# Reshaping a nanobody against a plant protease inhibitor

The target was the inhibitor of trypsin and Hageman factor-like protein, from flowering plants: MRRDEGRCLGKNEWPEVVGMDGDEAVEKIERENHRVNAIVVPEGSLVPMNFKCTRVWVWVDKEGKVFRVPKIG

The starting binder was a 123-residue nanobody: EVQLLESGGGEVQPGGSLRLSCAASGFTFSSNLMSWYRQAPGKQREWVSTIEEDGRTYYAESVKGRFTISRDNAKNTLYLQMSSLRAEDTAVYYCATPEGRGLGGFARFRKYWGQGTLVTVKP

The site lay mostly on target loops. The binder's CDR3 ran along target residues Glu43 to Met49, forming backbone hydrogen bonds, and reached a patch made of the target's Trp59, Phe67 and Arg68. CDR2 met the target's Glu13 and Pro15. Numbering is sequential along each chain, with no antibody scheme.

Every structure and outcome here was computed, and none was measured. Each variant was built on the best design so far, which we will call the parent.

## Pro98Asn

We begin in CDR3, where Pro98 rested against the target's Phe67 and Arg68. After Pro98Asn, the binder showed a predicted loss in affinity relative to the parent. It could not be placed reliably on the target, so we can only guess that proline's rigidity or nonpolar surface was missed.

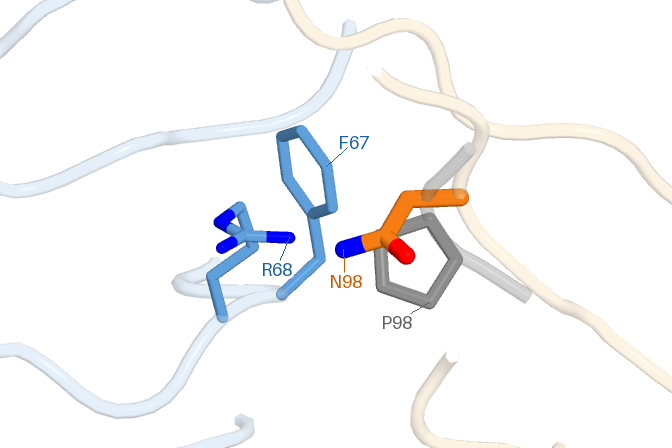
Pro98Asn is shown beside target Phe67 and Arg68, with the old side chain gray, the new one orange and target residues blue. Throughout, dashed lines are the polar contacts of just the one model drawn; the text counts only contacts that most of the models share.

## Pro98Asn + Gly100Ser + Lys111Ile

The same change returned with two others in CDR3. Gly100 had no lasting contact, while Lys111 touched target Phe67, formed a salt bridge with target Asp61 and hydrogen-bonded through its backbone to target Glu43. Following these changes, the complex showed improved predicted binding, and this variant became the parent.

Asn98 lay against target Phe67 and Arg68, hydrogen-bonding to the latter. Ile111 kept lysine's contacts except those with Asp61, and Ser100 found no partner. Since Pro98Asn alone had hurt, one or both companions presumably made the difference, with Ile111 the likelier given its place at the interface.

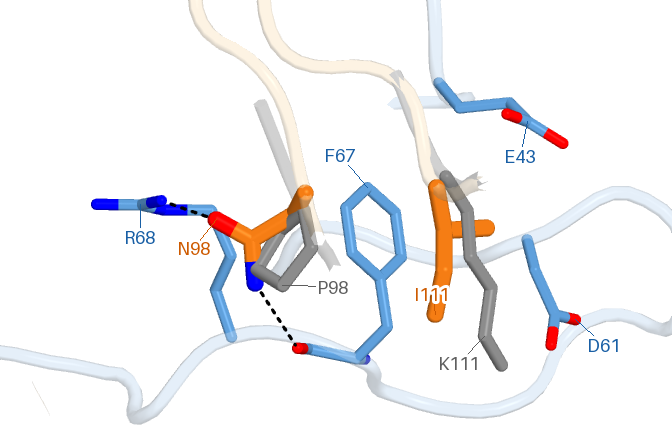
Lys111Ile and Pro98Asn are shown with target Glu43, Asp61, Phe67 and Arg68.

## Tyr58Trp + Arg108Ser + Phe109Leu

In CDR2, Tyr58 touched target Pro15 and Val69. In CDR3, Arg108 lay along target Gly44 to Leu46, and Phe109 sat against target Trp59, Phe67 and Arg68. It would seem that the three changes left predicted affinity lower.

Ser108 lost arginine's hydrogen bond to target Gly44 and its contact with Ser45. Leu109 kept phenylalanine's partners, and Trp58 added target Glu13. The smaller CDR3 side chains may have fitted less snugly, but we cannot blame any one change.

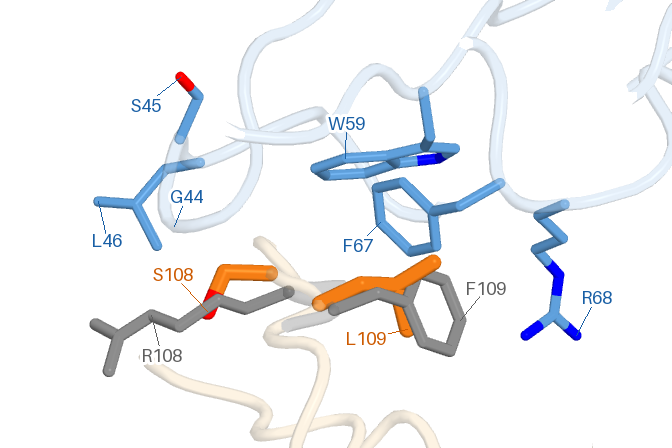
Phe109Leu and Arg108Ser are shown with target Gly44 to Leu46, Trp59, Phe67 and Arg68.

## Tyr58Met

Here a flexible chain replaced the ring lying on target Pro15 and Val69. Once Tyr58Met was made, the binder was expected to grip more loosely than the parent. Met58 made no consistent contact, and the binder's Asn98 and Arg110 also lost some packing. Tyrosine's broad ring probably suited this surface, as aromatic rings often stack well on proline.

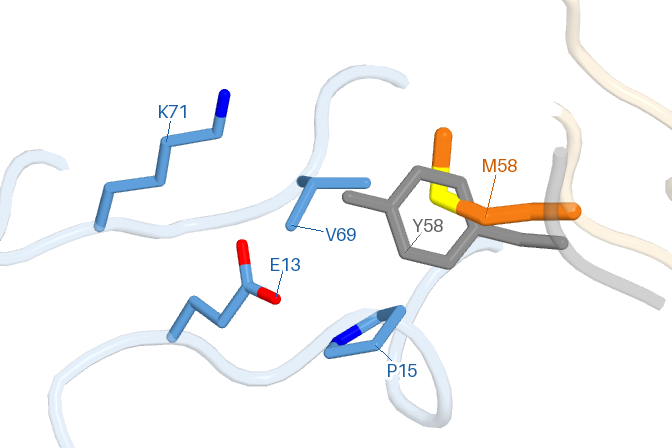
Tyr58Met is shown with target Glu13, Pro15, Val69 and Lys71.

## Gly104Phe

Gly104, in CDR3, had no regular partner on the target. Gly104Phe, compared with the parent, was predicted to enhance affinity, and it was carried forward. The new ring found no regular partner either, so contacts do not explain the gain. Replacing a flexible glycine may have steadied the loop.

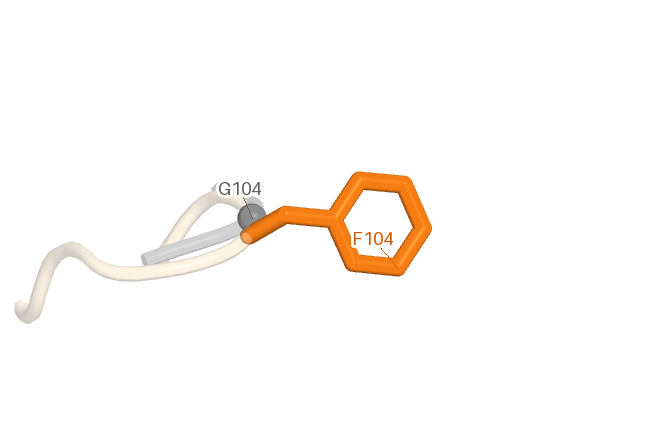
Gly104Phe is shown with no target residue near enough to draw.

## Glu52Met

In the parent, Glu52 of CDR2 formed a salt bridge with target Lys71. Incorporating Glu52Met reduced the modelled affinity. Methionine made no lasting contact, and the simplest reading is that a neutral side chain could not replace the attraction between opposite charges.

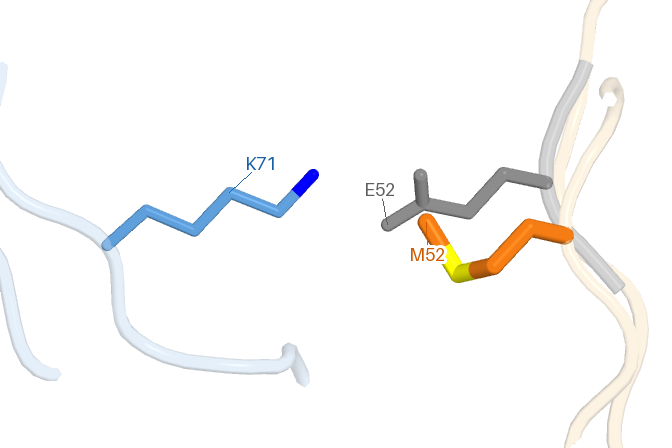
Glu52Met is shown with target Lys71.

## Arg101Lys

Arg101 sat in CDR3 without consistently touching the target. After Arg101Lys, the binder showed roughly the parent's predicted affinity, and the change was not kept. Lysine was equally unengaged, so exchanging one positive side chain for another probably altered little.

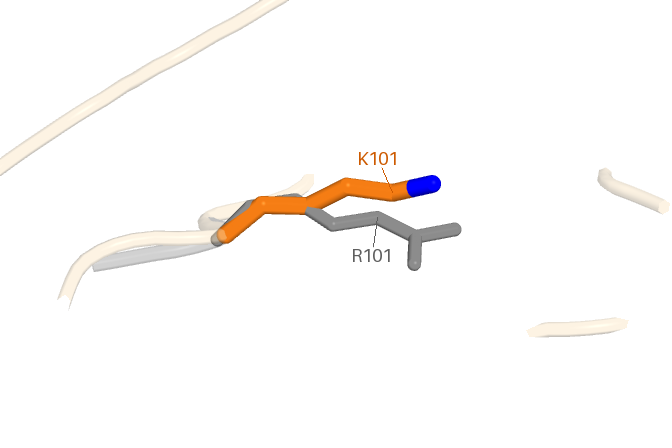
Arg101Lys is shown with no target residue within drawing range.

## Ile111Glu

Ile111 leaned on target Phe67, with its backbone bonded to target Glu43. Following Ile111Glu, the complex showed severely impaired predicted binding. Those contacts survived, but the new carboxylate sat near the target's acidic Glu43 and Asp61, and binder Arg110 slipped off target Gly44. Charge repulsion likely contributed to the loss.

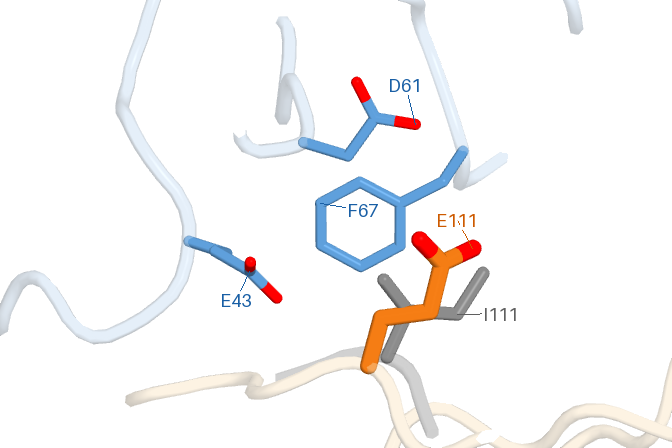
Ile111Glu is shown with target Glu43, Asp61 and Phe67.

## Glu52Trp + Asn98Ala + Ile111His

These changes replaced the binder's partners for target Lys71 (Glu52), Phe67 and Arg68 (Asn98), and Glu43 and Phe67 (Ile111). Together they appeared to leave computed affinity far lower.

The binder settled in a different pose. Trp52 now met target Pro42, Asp61 and Lys62, Ala98 only grazed target Gly44, and His111 contacted target Gly44 and Leu46. Disturbing several anchors at once may have undone the original arrangement.

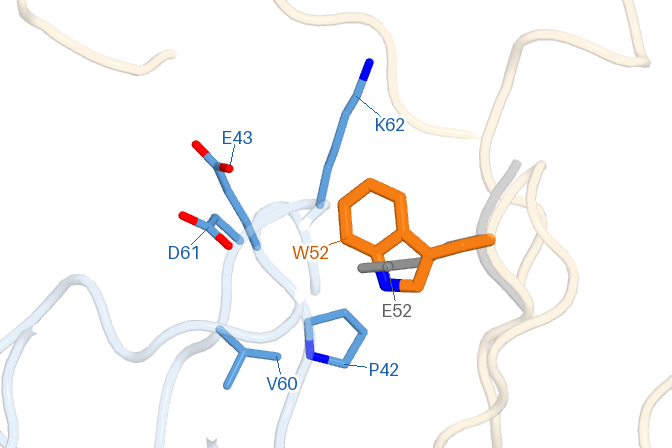
Glu52Trp is shown with target Pro42, Asp61 and Lys62, the parent overlaid on the variant's pose.

## Phe109Glu

Phe109 nestled against target Trp59, Phe67 and Arg68, while its backbone bonded to that of target Gly44. With Phe109Glu in place, the binder was predicted to hold on far more loosely than the parent. No dependable pose emerged. A charged group was presumably a poor substitute for a ring on this largely aromatic patch, even with an arginine nearby.

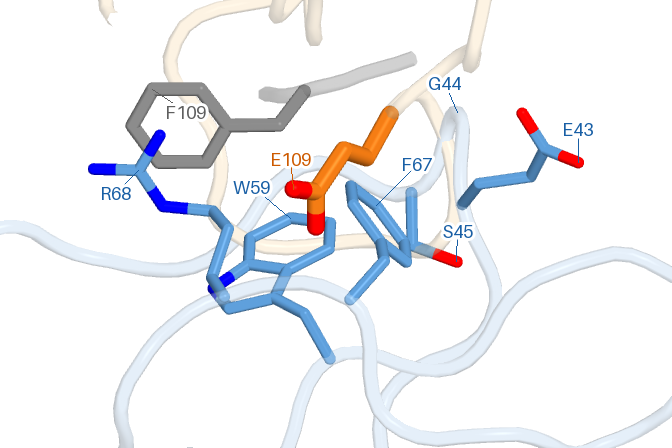
Phe109Glu is overlaid on the parent's pose, with target Gly44, Trp59, Phe67 and Arg68.

## Asn98Val

Asn98 touched target Phe67 and Arg68 and hydrogen-bonded to the arginine. Compared with the parent, Asn98Val was predicted to enhance affinity greatly, and this variant became the new parent.

Valine kept the same neighbours without the hydrogen bond. A compact, nonpolar side chain probably suited the phenyl ring and arginine's hydrocarbon stem better. A polar group must shed water to enter an interface, and a hydrogen bond does not always repay that cost.

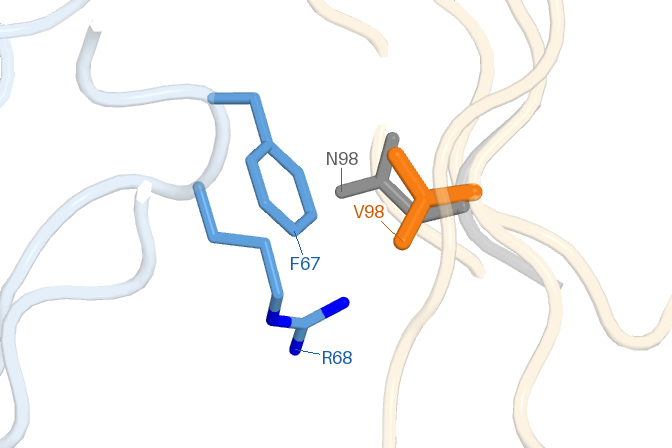
Asn98Val is shown with target Phe67 and Arg68.

## Ile111Asp

Ile111 still contacted target Phe67 and Glu43. Incorporating Ile111Asp sharply reduced predicted affinity. The pose was too uncertain to read, but as with glutamate, we may suspect repulsion from the target's Glu43 and Asp61.

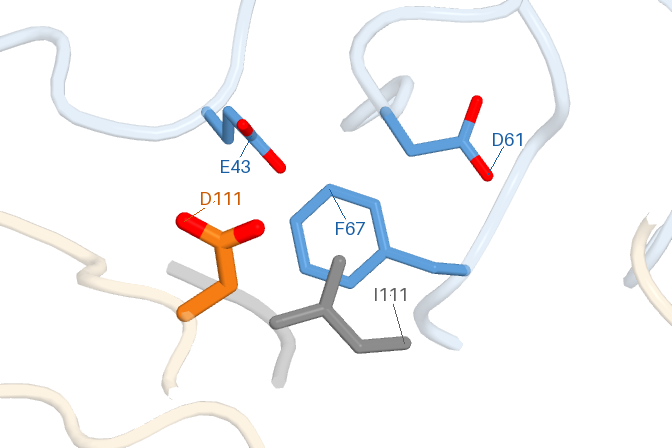
Ile111Asp is shown with target Glu43, Asp61 and Phe67.

## Tyr58Val

In this parent, Tyr58 covered target Glu13, Pro15 and Val69 and hydrogen-bonded to the glutamate. After Tyr58Val, the binder showed a large loss in computed affinity.

Valine reached only Pro15. Elsewhere, binder Trp47 picked up target Gly19, and binder Arg108 let go of target Ser45. Like methionine before it, valine seemed to lack the breadth to span this surface.

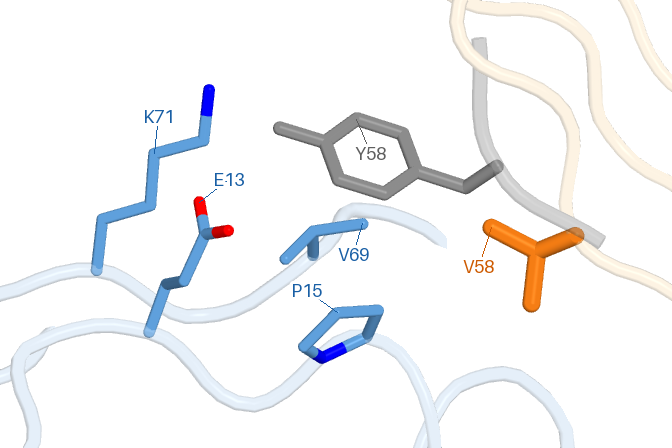
Tyr58Val is shown with target Glu13, Pro15, Val69 and Lys71.

## Glu52Leu + Phe109Ile + Ile111Met

Glu52 paired with target Lys71, Phe109 occupied the aromatic patch, and Ile111 adjoined target Phe67. Following their replacement, the complex showed much weaker predicted binding, and its arrangement was unclear. Removing Glu52's charge had been costly before, and the nonpolar swaps may have spoiled the fit, but their shares cannot be separated.

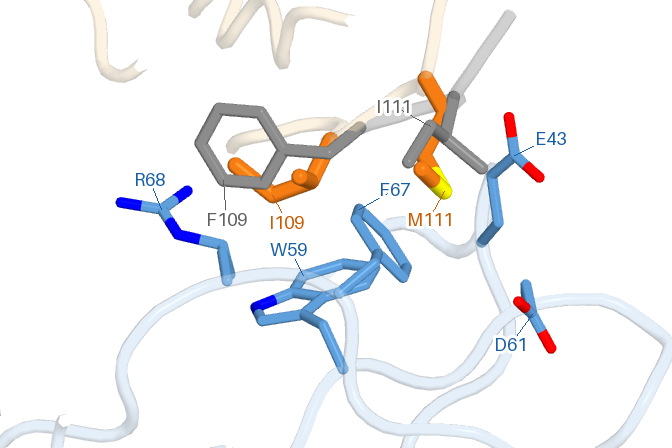
Phe109Ile and Ile111Met are shown with target Glu43, Trp59, Asp61, Phe67 and Arg68.

## Ile111Leu

Here the isoleucine beside target Phe67 and Glu43 became its isomer. It would seem that Ile111Leu left predicted affinity far lower.

Leucine kept the same contacts, although binder Tyr58 lost its hydrogen bond to target Glu13. That hardly explains so large a drop. Perhaps isoleucine's branching next to the backbone mattered, in which case the acidic replacements may have suffered from shape as well as charge.

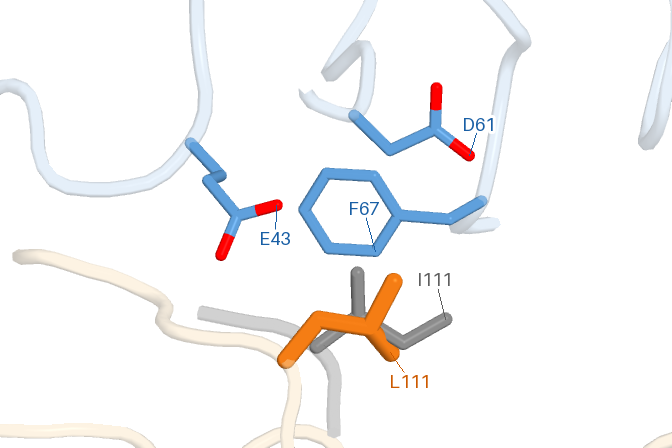
Ile111Leu is shown with target Glu43, Asp61 and Phe67.

## Leu33Val + Val98Phe + Ala107Gly

Leu33 of CDR1 touched target Arg68, and Val98 touched target Phe67 and Arg68. Ala107 rested on target Met49 and paired its backbone with target Val47. Once these changes were made, the binder was expected to grip far more loosely than the parent.

No trustworthy pose was found. Crowding at position 98, lost packing at 33 and a floppier backbone at 107 were all possible causes.

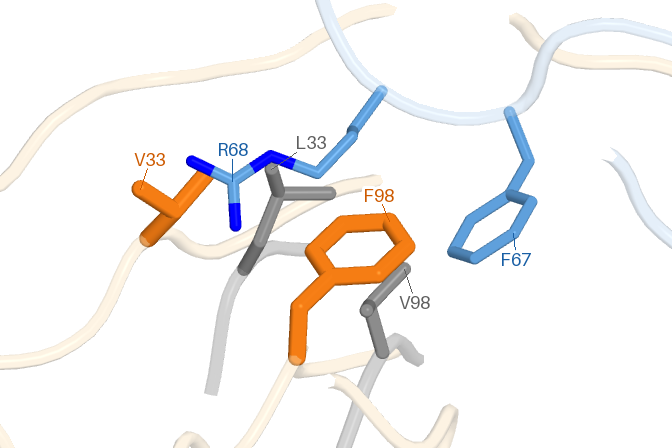
Val98Phe and Leu33Val are shown with target Phe67 and Arg68.

## Pro98Val + Gly100Ser + Gly104Phe + Lys111Ile

The best design carried these four changes from the start and was predicted to bind far better, in a confidently modelled pose.

Its sequence was: EVQLLESGGGEVQPGGSLRLSCAASGFTFSSNLMSWYRQAPGKQREWVSTIEEDGRTYYAESVKGRFTISRDNAKNTLYLQMSSLRAEDTAVYYCATVESRGLFGFARFRIYWGQGTLVTVKP

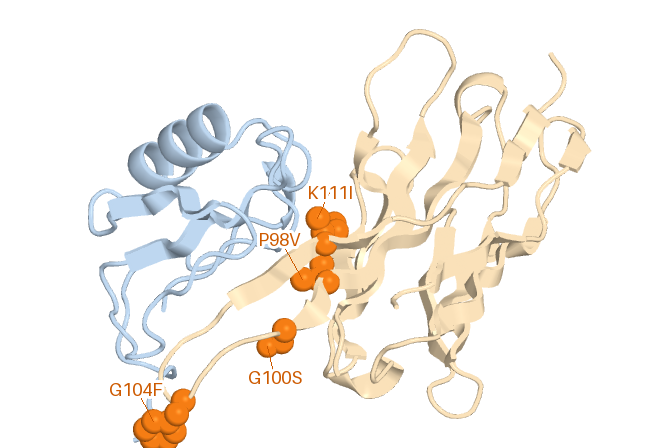
The whole final complex is shown with the target pale blue, the binder pale orange and side chains that differ from the start as orange spheres.

So what did this target want? The predictions favored a CDR3 whose backbone followed the target's Glu43 to Met49 loop, with nonpolar side chains gathered around target Phe67. That meant compact valine at binder position 98, aromatic phenylalanine at 109 and, specifically, isoleucine at 111. In CDR2, they favored Tyr58 across target Glu13, Pro15 and Val69, and an acidic Glu52 facing target Lys71. Binder Phe104 helped without a steady contact, while Ser100 was never tested alone.

The predictions argued against acidic side chains at binder positions 109 and 111, against giving up the ring at 58 or the charge at 52, and against assuming that even leucine could stand in for Ile111.